User: My nanobody covers a patch of strands and neighbouring loops on a PPOX class F420-dependent oxidoreductase from Actinomycetes.

Target: MTATTDEELERLGAATYVSLTTFRRDGRAVATPVWASREADALWVWTEAGSGKVKRLHHDSRVLLAPCDARGRLQGAHVEGTARVSSAPEDLERVTRLHAAKYRLAFHAWRTLGRLVRGLPEYVAVEITLP

Starting binder: EVQLVESGGGLVQPGRSLTLSCAASGFDGDNYETTWYRQAPGKQRELVAFILATYTKYADSVKGRFTISRDNAKNSIYLQMNSLRPEDTALYYCAAQDVYEDNPSADVIYWGQGTQVTVSS

A model of the two together, with the target as the first chain:
Amino acid sequence: MTATTDEELERLGAATYVSLTTFRRDGRAVATPVWASREADALWVWTEAGSGKVKRLHHDSRVLLAPCDARGRLQGAHVEGTARVSSAPEDLERVTRLHAAKYRLAFHAWRTLGRLVRGLPEYVAVEITLP
Amino acid sequence: EVQLVESGGGLVQPGRSLTLSCAASGFDGDNYETTWYRQAPGKQRELVAFILATYTKYADSVKGRFTISRDNAKNSIYLQMNSLRPEDTALYYCAAQDVYEDNPSADVIYWGQGTQVTVSS
Repeated sequence: MTATTDEELERLGAATYVSLTTFRRDGRAVATPVWASREADALWVWTEAGSGKVKRLHHDSRVLLAPCDARGRLQGAHVEGTARVSSAPEDLERVTRLHAAKYRLAFHAWRTLGRLVRGLPEYVAVEITLP
Repeated sequence: EVQLVESGGGLVQPGRSLTLSCAASGFDGDNYETTWYRQAPGKQRELVAFILATYTKYADSVKGRFTISRDNAKNSIYLQMNSLRPEDTALYYCAAQDVYEDNPSADVIYWGQGTQVTVSS
């Protein structure tokens, strides 16, 4: 891993929200602010399995990442990455542990609300690596 | 509402340069992708250049010759076309789309009407 890649992962992992851009089959971009947590050489996202971003990642694994606010307003430059979607239990345990550590009370409140209101939708892990 | 108006097309000799512009109104800079497309007679429309904030991407056939850029103060997107070739002859048009899916405009693609570029001796 290069020093520039390490710096980009640190910058993205320190951001509260990351703008995750995925691409439609026709090449058009779709952006969503997400929680993201860094471990080693990857950035990890936890998102609903049925979401549009997951559908798009099944046919195009390219992503753009940039730090942003909760509304998606950019706070830094985009970097390109490659995403791997996983429903493996060890990957789900990894991303939820990482999010619990980074987002603390907000993460636990989100999960509690999901159990009480939304009926525990299926989630997947998304591992993002930079070149 | 976003409206796009292209200009800068014309008839030029091979090897010369042109600058196309795409004047946008109602444009919210960093949230919009803007793409230059071209379509030659009898061919499918192809992406030429893409810009989202500072990220750019180009078709292989134009890399190193064309540059897309954006001027937020003038609400305009430019395509600088250098070293033009006869195969660059096409109707060029810009398109813009809000990339954030929770915005009301996210499902709408705004298109210009196009500007003709003809590269011929």

What is that surface like?

Reply: It combines small residues, including target Ala29 and Ala31, with several arginines and a patch around Leu64 and His78. Numbering runs sequentially along each chain, without an antibody scheme. All structures and outcomes here are computed, and none is confirmed by experiment. Each step is compared with the baseline, the best design so far.

User: Binder Tyr100, in CDR3, lies against target Ala31, Thr32, Pro33 and Gly72, and hydrogen-bonds to Ser19 and the Gly72 backbone. Is phenylalanine in its place a gain, a loss or neutral?

Reply: A predicted loss, with no reliable placement of the binder. Phenylalanine keeps the ring but lacks the hydroxyl, which suggests those hydrogen bonds help.

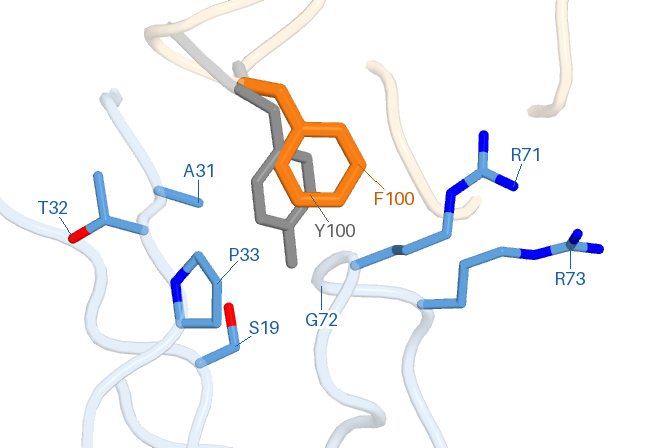
Phenylalanine in place of Tyr100 near target Ser19 and Gly72, with the old side chain gray, the new one orange and target residues blue. The close-ups each come from a single predicted structure, whose polar contacts are dashed; the discussion ignores those that don't recur across predictions.

User: Does arginine in place of that same Tyr100 weaken or strengthen the association?

Reply: Neither, by prediction, so tyrosine stays. Arginine only grazes target Ala31, Arg71 and Gly72. However, binder Asn31 gains a hydrogen bond to the target Gly72 backbone, while binder Glu101 pairs backbones with target Ala31 and contacts Thr32. These additions may compensate.

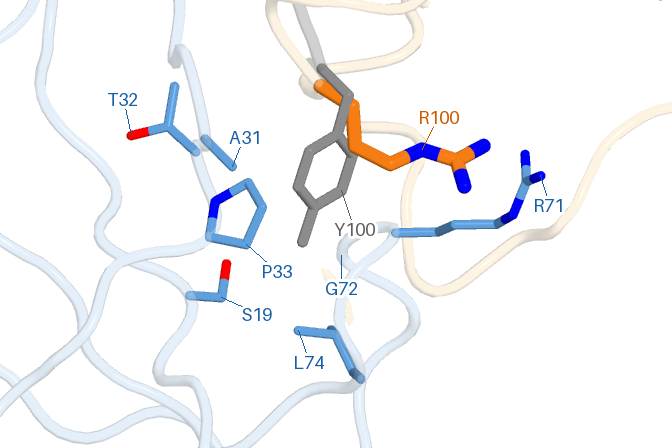
Arginine in place of Tyr100, near target Ala31, Arg71 and Gly72.

User: Binder Val99, in CDR3, rests on target Ala29 and Ala31 and shares a backbone hydrogen bond with the latter. How does glutamate in its place affect the bound state?

Reply: It is predicted to be destabilised, and no dependable pose emerges. A charged group probably sits poorly against two nonpolar alanines.

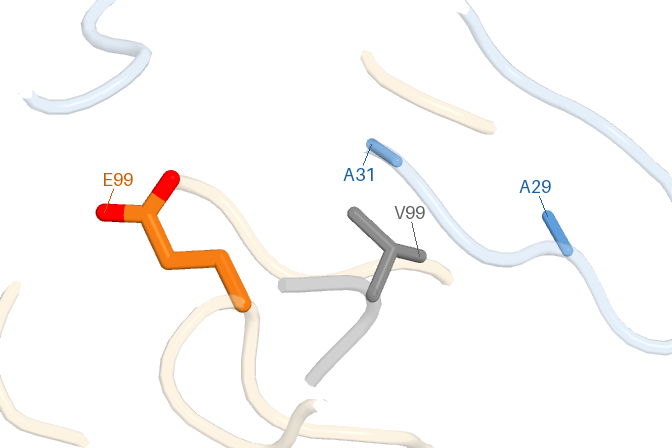
Glutamate in place of Val99, overlaid on the baseline pose beside target Ala29 and Ala31.

User: Binder Asp30, in CDR1, just brushes target Leu74. True or false: valine in place of Asp30, with isoleucine in place of Val99, strengthens predicted binding.

Reply: False; it gets weaker, and the binder's position is uncertain. Isoleucine might crowd the target alanines, but either swap could be responsible.

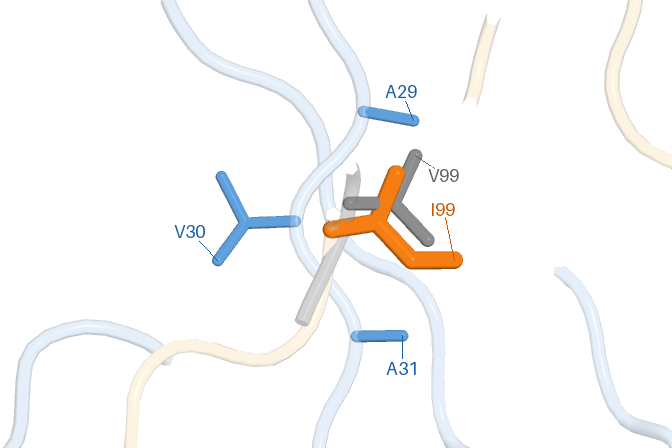
Isoleucine in place of Val99, near target Ala29, Val30 and Ala31.

User: How does threonine in place of binder Tyr100, the partner of target Ser19 and Gly72, rank against the baseline?

Reply: The baseline is predicted to bind more strongly. The variant has no trustworthy pose. Threonine offers a hydroxyl, but is probably too short to put it where tyrosine does.

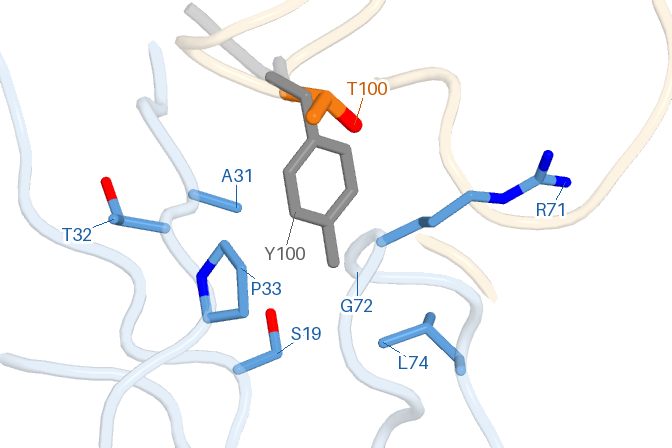
Threonine in place of Tyr100, near target Ser19, Pro33 and Gly72.

User: And aspartate in place of Tyr100: gain, loss or neutral?

Reply: A computed loss, again without a settled pose. This short, charged side chain likely gives up the ring's packing with nothing to offset it.

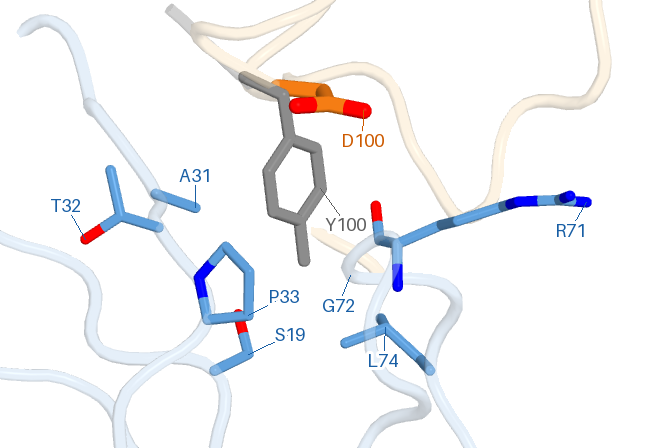
Aspartate in place of Tyr100, near target Ser19, Ala31 and Pro33.

User: Binder Leu52, in CDR2, leans on target His78. Does isoleucine in its place, with arginine in place of binder Asp30 beside target Leu74, weaken or strengthen the association?

Reply: The pair weakens it in the prediction. No reliable structure results, so contacts cannot tell us which swap is at fault.

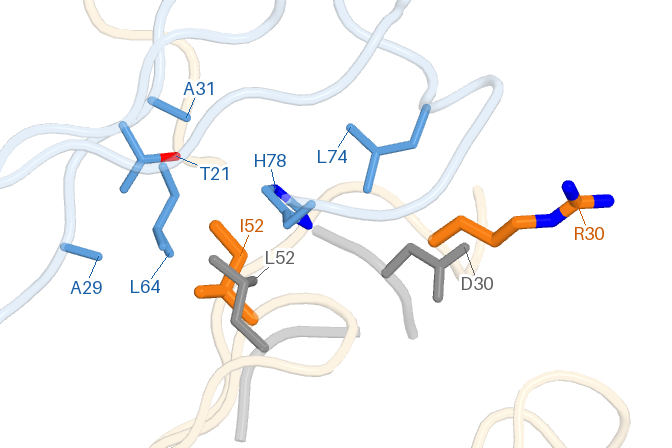
Isoleucine in place of Leu52 and arginine in place of Asp30, with target Leu64, Leu74 and His78.

User: What does alanine in place of binder Val99, against the two target alanines, do to the bound state?

Reply: The modelled bound state is destabilised, with no clear pose, so the starting design remains the baseline. Alanine can make the same backbone bond, which suggests valine's side chain matters too.

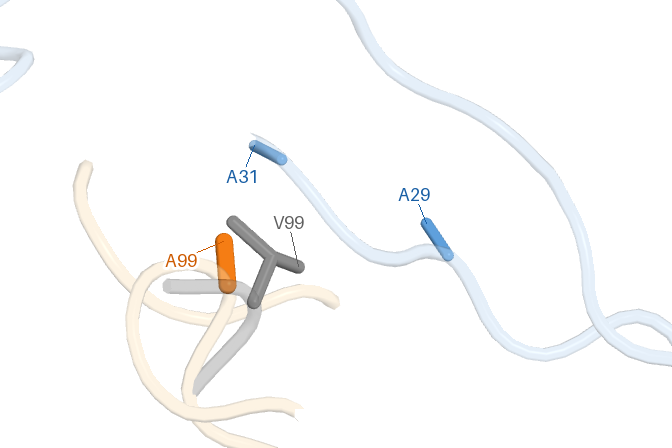
Alanine in place of Val99, overlaid on the baseline pose beside target Ala29 and Ala31.

User: Binder Lys57, in CDR2, sits near another positive charge, target Arg62. True or false: arginine in place of Lys57 strengthens predicted binding.

Reply: True, it improves, and Arg57 joins the baseline. The like charges remain close, but arginine now lies against target Phe23 and Arg62. Its flat guanidinium group may supply enough packing to outweigh the repulsion.

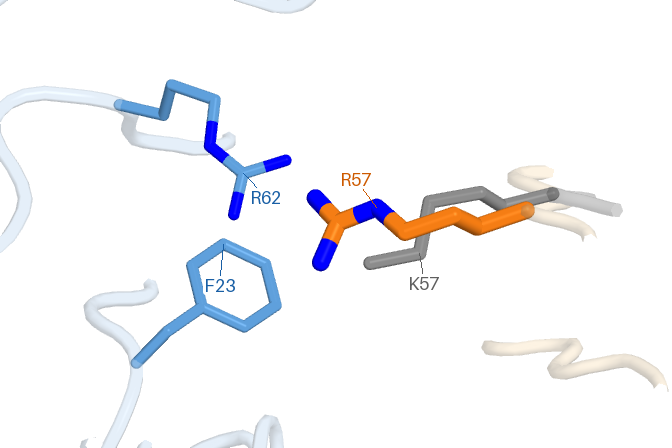
Arginine in place of Lys57, near target Phe23 and Arg62.

User: Binder Gln97, in CDR3, hydrogen-bonds to target Arg28, while binder Tyr100 still reaches target Ser19 and Gly72. How does asparagine in place of both rank against the baseline?

Reply: Their predicted binding looks equivalent, and neither swap is kept. Asn97 skims target Arg28 and Ala29, and Asn100 hydrogen-bonds to the target Arg71 backbone. Binder Glu101 pairs backbones with target Ala31, as it does with arginine at 100, which may again cushion the loss of tyrosine.

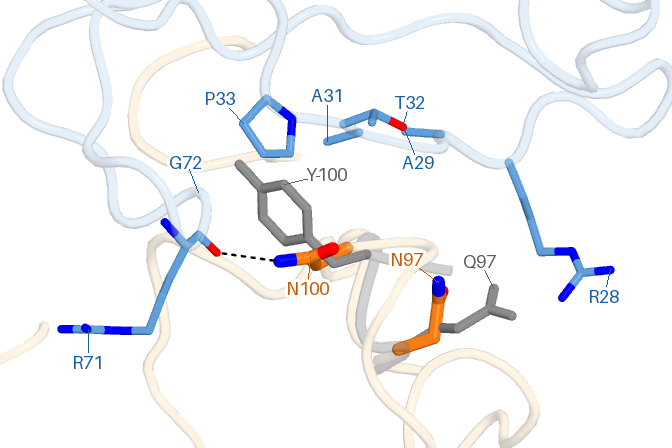
Asparagine in place of both Gln97 and Tyr100, near target Arg28, Ala29 and Arg71.

User: Binder Glu33, in CDR1, hydrogen-bonds to the target Ala29 backbone. Take glutamine in its place, plus asparagine in place of Gln97, the partner of target Arg28. Gain, loss or neutral?

Reply: A large predicted gain, and both swaps enter the baseline. Gln33 bonds to the backbones of target Gly27 and Ala29 and nestles against Arg28 and Ala29. Asn97 also rests on target Arg28.

Elsewhere, binder Leu47 meets target Gly27, binder Tyr55 meets target His78, and binder Arg57 forms a salt bridge with target Glu80. Binder Phe50 leaves target Ala29, and binder Tyr100 loses target Ser19 and Thr32. An amide can both donate and accept hydrogen bonds, so glutamine may suit exposed backbone better than glutamate, though neither swap can take sole credit.

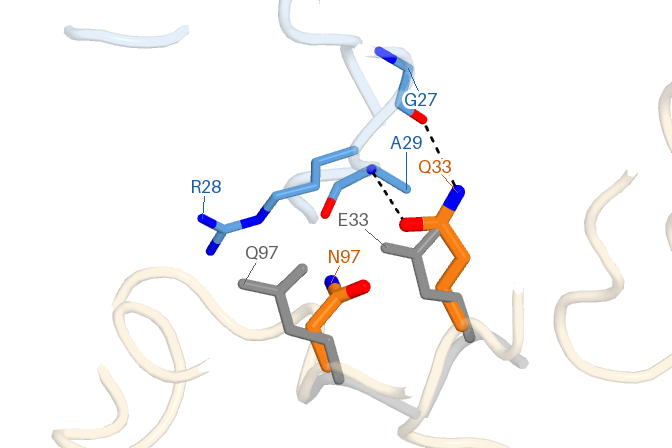
Glutamine in place of Glu33 and asparagine in place of Gln97, near target Gly27, Arg28 and Ala29.

User: Does asparagine in place of binder Gln33, on that stretch of target backbone, weaken or strengthen the association?

Reply: It greatly weakens the predicted association, leaving no credible pose. The amide is the same but the side chain is one carbon shorter, so reach appears to matter.

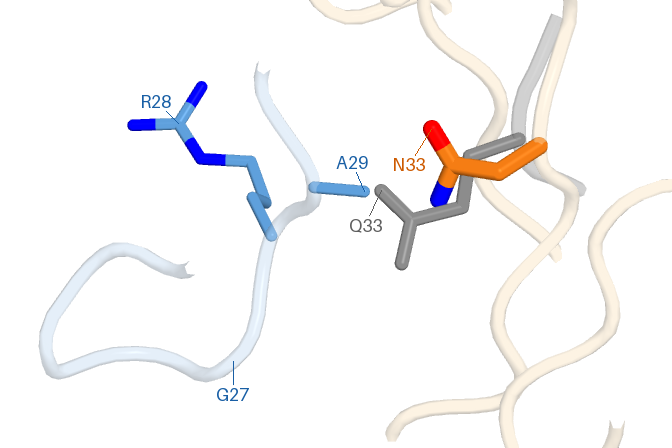
Asparagine in place of Gln33, near target Gly27, Arg28 and Ala29.

User: Binder Asp107, in CDR3, makes glancing contact with target Arg24 and Arg28. How does glutamate in its place affect the bound state?

Reply: It is essentially unaltered in the prediction, so aspartate stays. Glutamate only brushes target Arg28, and probably changes little because it keeps the same charge at the interface's edge.

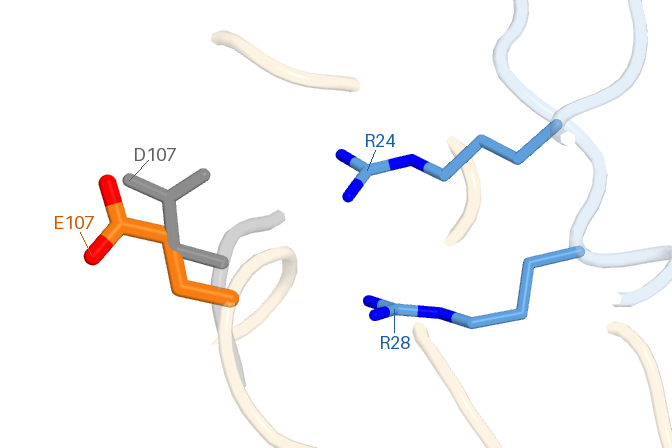
Glutamate in place of Asp107, near target Arg24 and Arg28.

User: Binder Ile109, in CDR3, lies against target Arg28. True or false: tyrosine in its place, with valine in place of the backbone-bonding Gln33, strengthens predicted binding.

Reply: False; it gets far weaker, and the binder shifts. Val33 touches target Ala29 without glutamine's hydrogen bonds, while Tyr109 contacts target Arg24 and Arg28. Binder Asn97 gains a bond to the target Ala29 backbone and binder Asp102 a salt bridge with target Arg56, but binder Glu101 loses target Val30, Ala31 and Thr32. Losing glutamine is a plausible cause, although tyrosine may contribute.

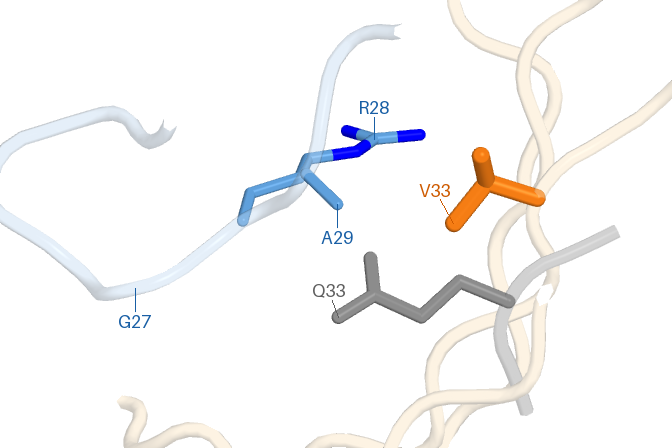
Valine in place of Gln33, near target Gly27, Arg28 and Ala29.

User: How does isoleucine in place of binder Leu52, against target His78, rank as a single swap?

Reply: The variant is predicted to bind more strongly and becomes the baseline. Ile52 still contacts target His78. Binder Tyr100 regains its bond to target Ser19 and its packing against Thr32 and Pro33. Meanwhile binder Val99 loses target Ala29, and binder Glu101 loses target Val30 and the Ala31 backbone bond.

Isoleucine's different branching may subtly reseat the binder. This also casts suspicion on Arg30 in the earlier pairing, though the baseline has since changed.

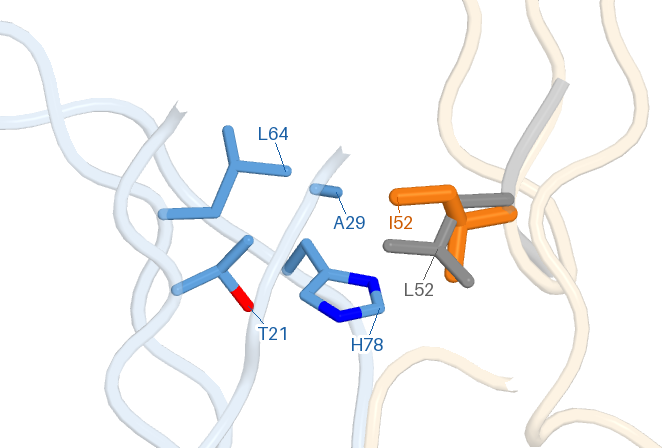
Isoleucine in place of Leu52, near target Leu64 and His78.

User: Binder Tyr55, in CDR2, covers target Leu64, His78 and Glu80 and hydrogen-bonds to that glutamate. Is valine in its place a gain, a loss or neutral?

Reply: A predicted loss. Valine keeps target Leu64 and His78 but no longer contacts Glu80, which suggests tyrosine's length and hydroxyl are useful here.

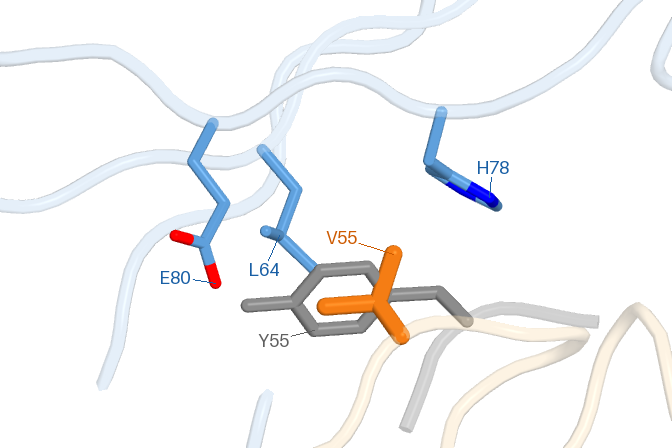
Valine in place of Tyr55, near target Leu64, His78 and Glu80.

User: Binder Ala53, in CDR2, lightly touches target Leu74 and His78. Does leucine in its place, with threonine in place of Tyr100 between target Ser19 and Gly72, weaken or strengthen the association?

Reply: The pair sharply weakens the predicted association. Leu53 settles against target Leu74, but Thr100 retains only a faint contact with target Ala31. Binder Val99 regains target Ala29, and binder Tyr55 loses target His78. Target Arg24 trades its bonds to binder Asp102 for a salt bridge with binder Asp107. Threonine is a likely contributor, since it also ranks worse alone in the starting design, but leucine's share is unknown.

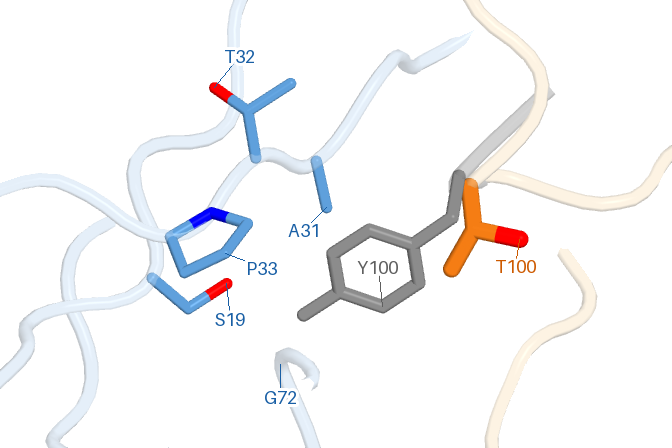
Threonine in place of Tyr100, near target Ser19, Ala31 and Gly72.

User: Which design comes out best overall?

Reply: The one carrying Gln33, Ile52, Arg57 and Asn97. Its interface is confidently modelled, and its predicted binding is far better than the start's.

Final binder: EVQLVESGGGLVQPGRSLTLSCAASGFDGDNYQTTWYRQAPGKQRELVAFIIATYTRYADSVKGRFTISRDNAKNSIYLQMNSLRPEDTALYYCAANDVYEDNPSADVIYWGQGTQVTVSS

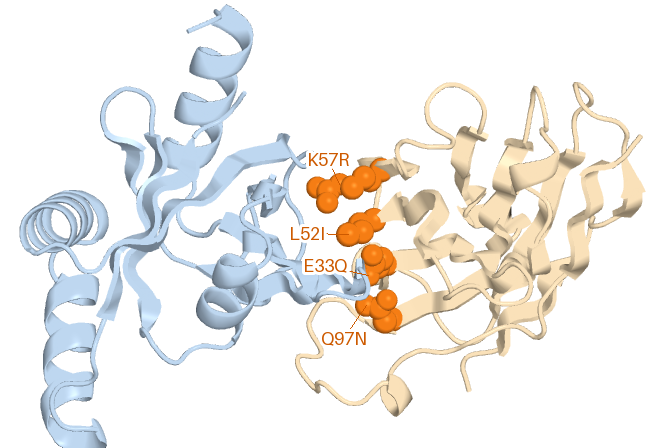
The whole final complex, with the target pale blue, the binder pale orange and side chains that differ from the start as orange spheres.

User: What does this target want from a binder?

Reply: The predictions favor hydrogen bonds to its exposed backbone, supported by close packing. In CDR1, that means glutamine at 33, accompanied by CDR3 Asn97, reaching target Gly27 and Ala29. In CDR2, they favor isoleucine at 52 against target His78, tyrosine at 55 spanning target Leu64 and Glu80, and arginine at 57 meeting target Phe23 and Glu80.

In CDR3, compact, nonpolar Val99 suits target Ala31, and Tyr100 links target Ser19 and Gly72. Arginine at 100, or asparagine alongside Asn97, only draws level. Binder Asp102 pairs with target Arg24 and Arg56, and binder Asn103, Ser105 and Ile109 engage target Arg28, though no single swap tests these.

The predictions argue against shortening binder residues 33 or 55, placing alanine or glutamate at 99, and placing phenylalanine, threonine or aspartate at 100.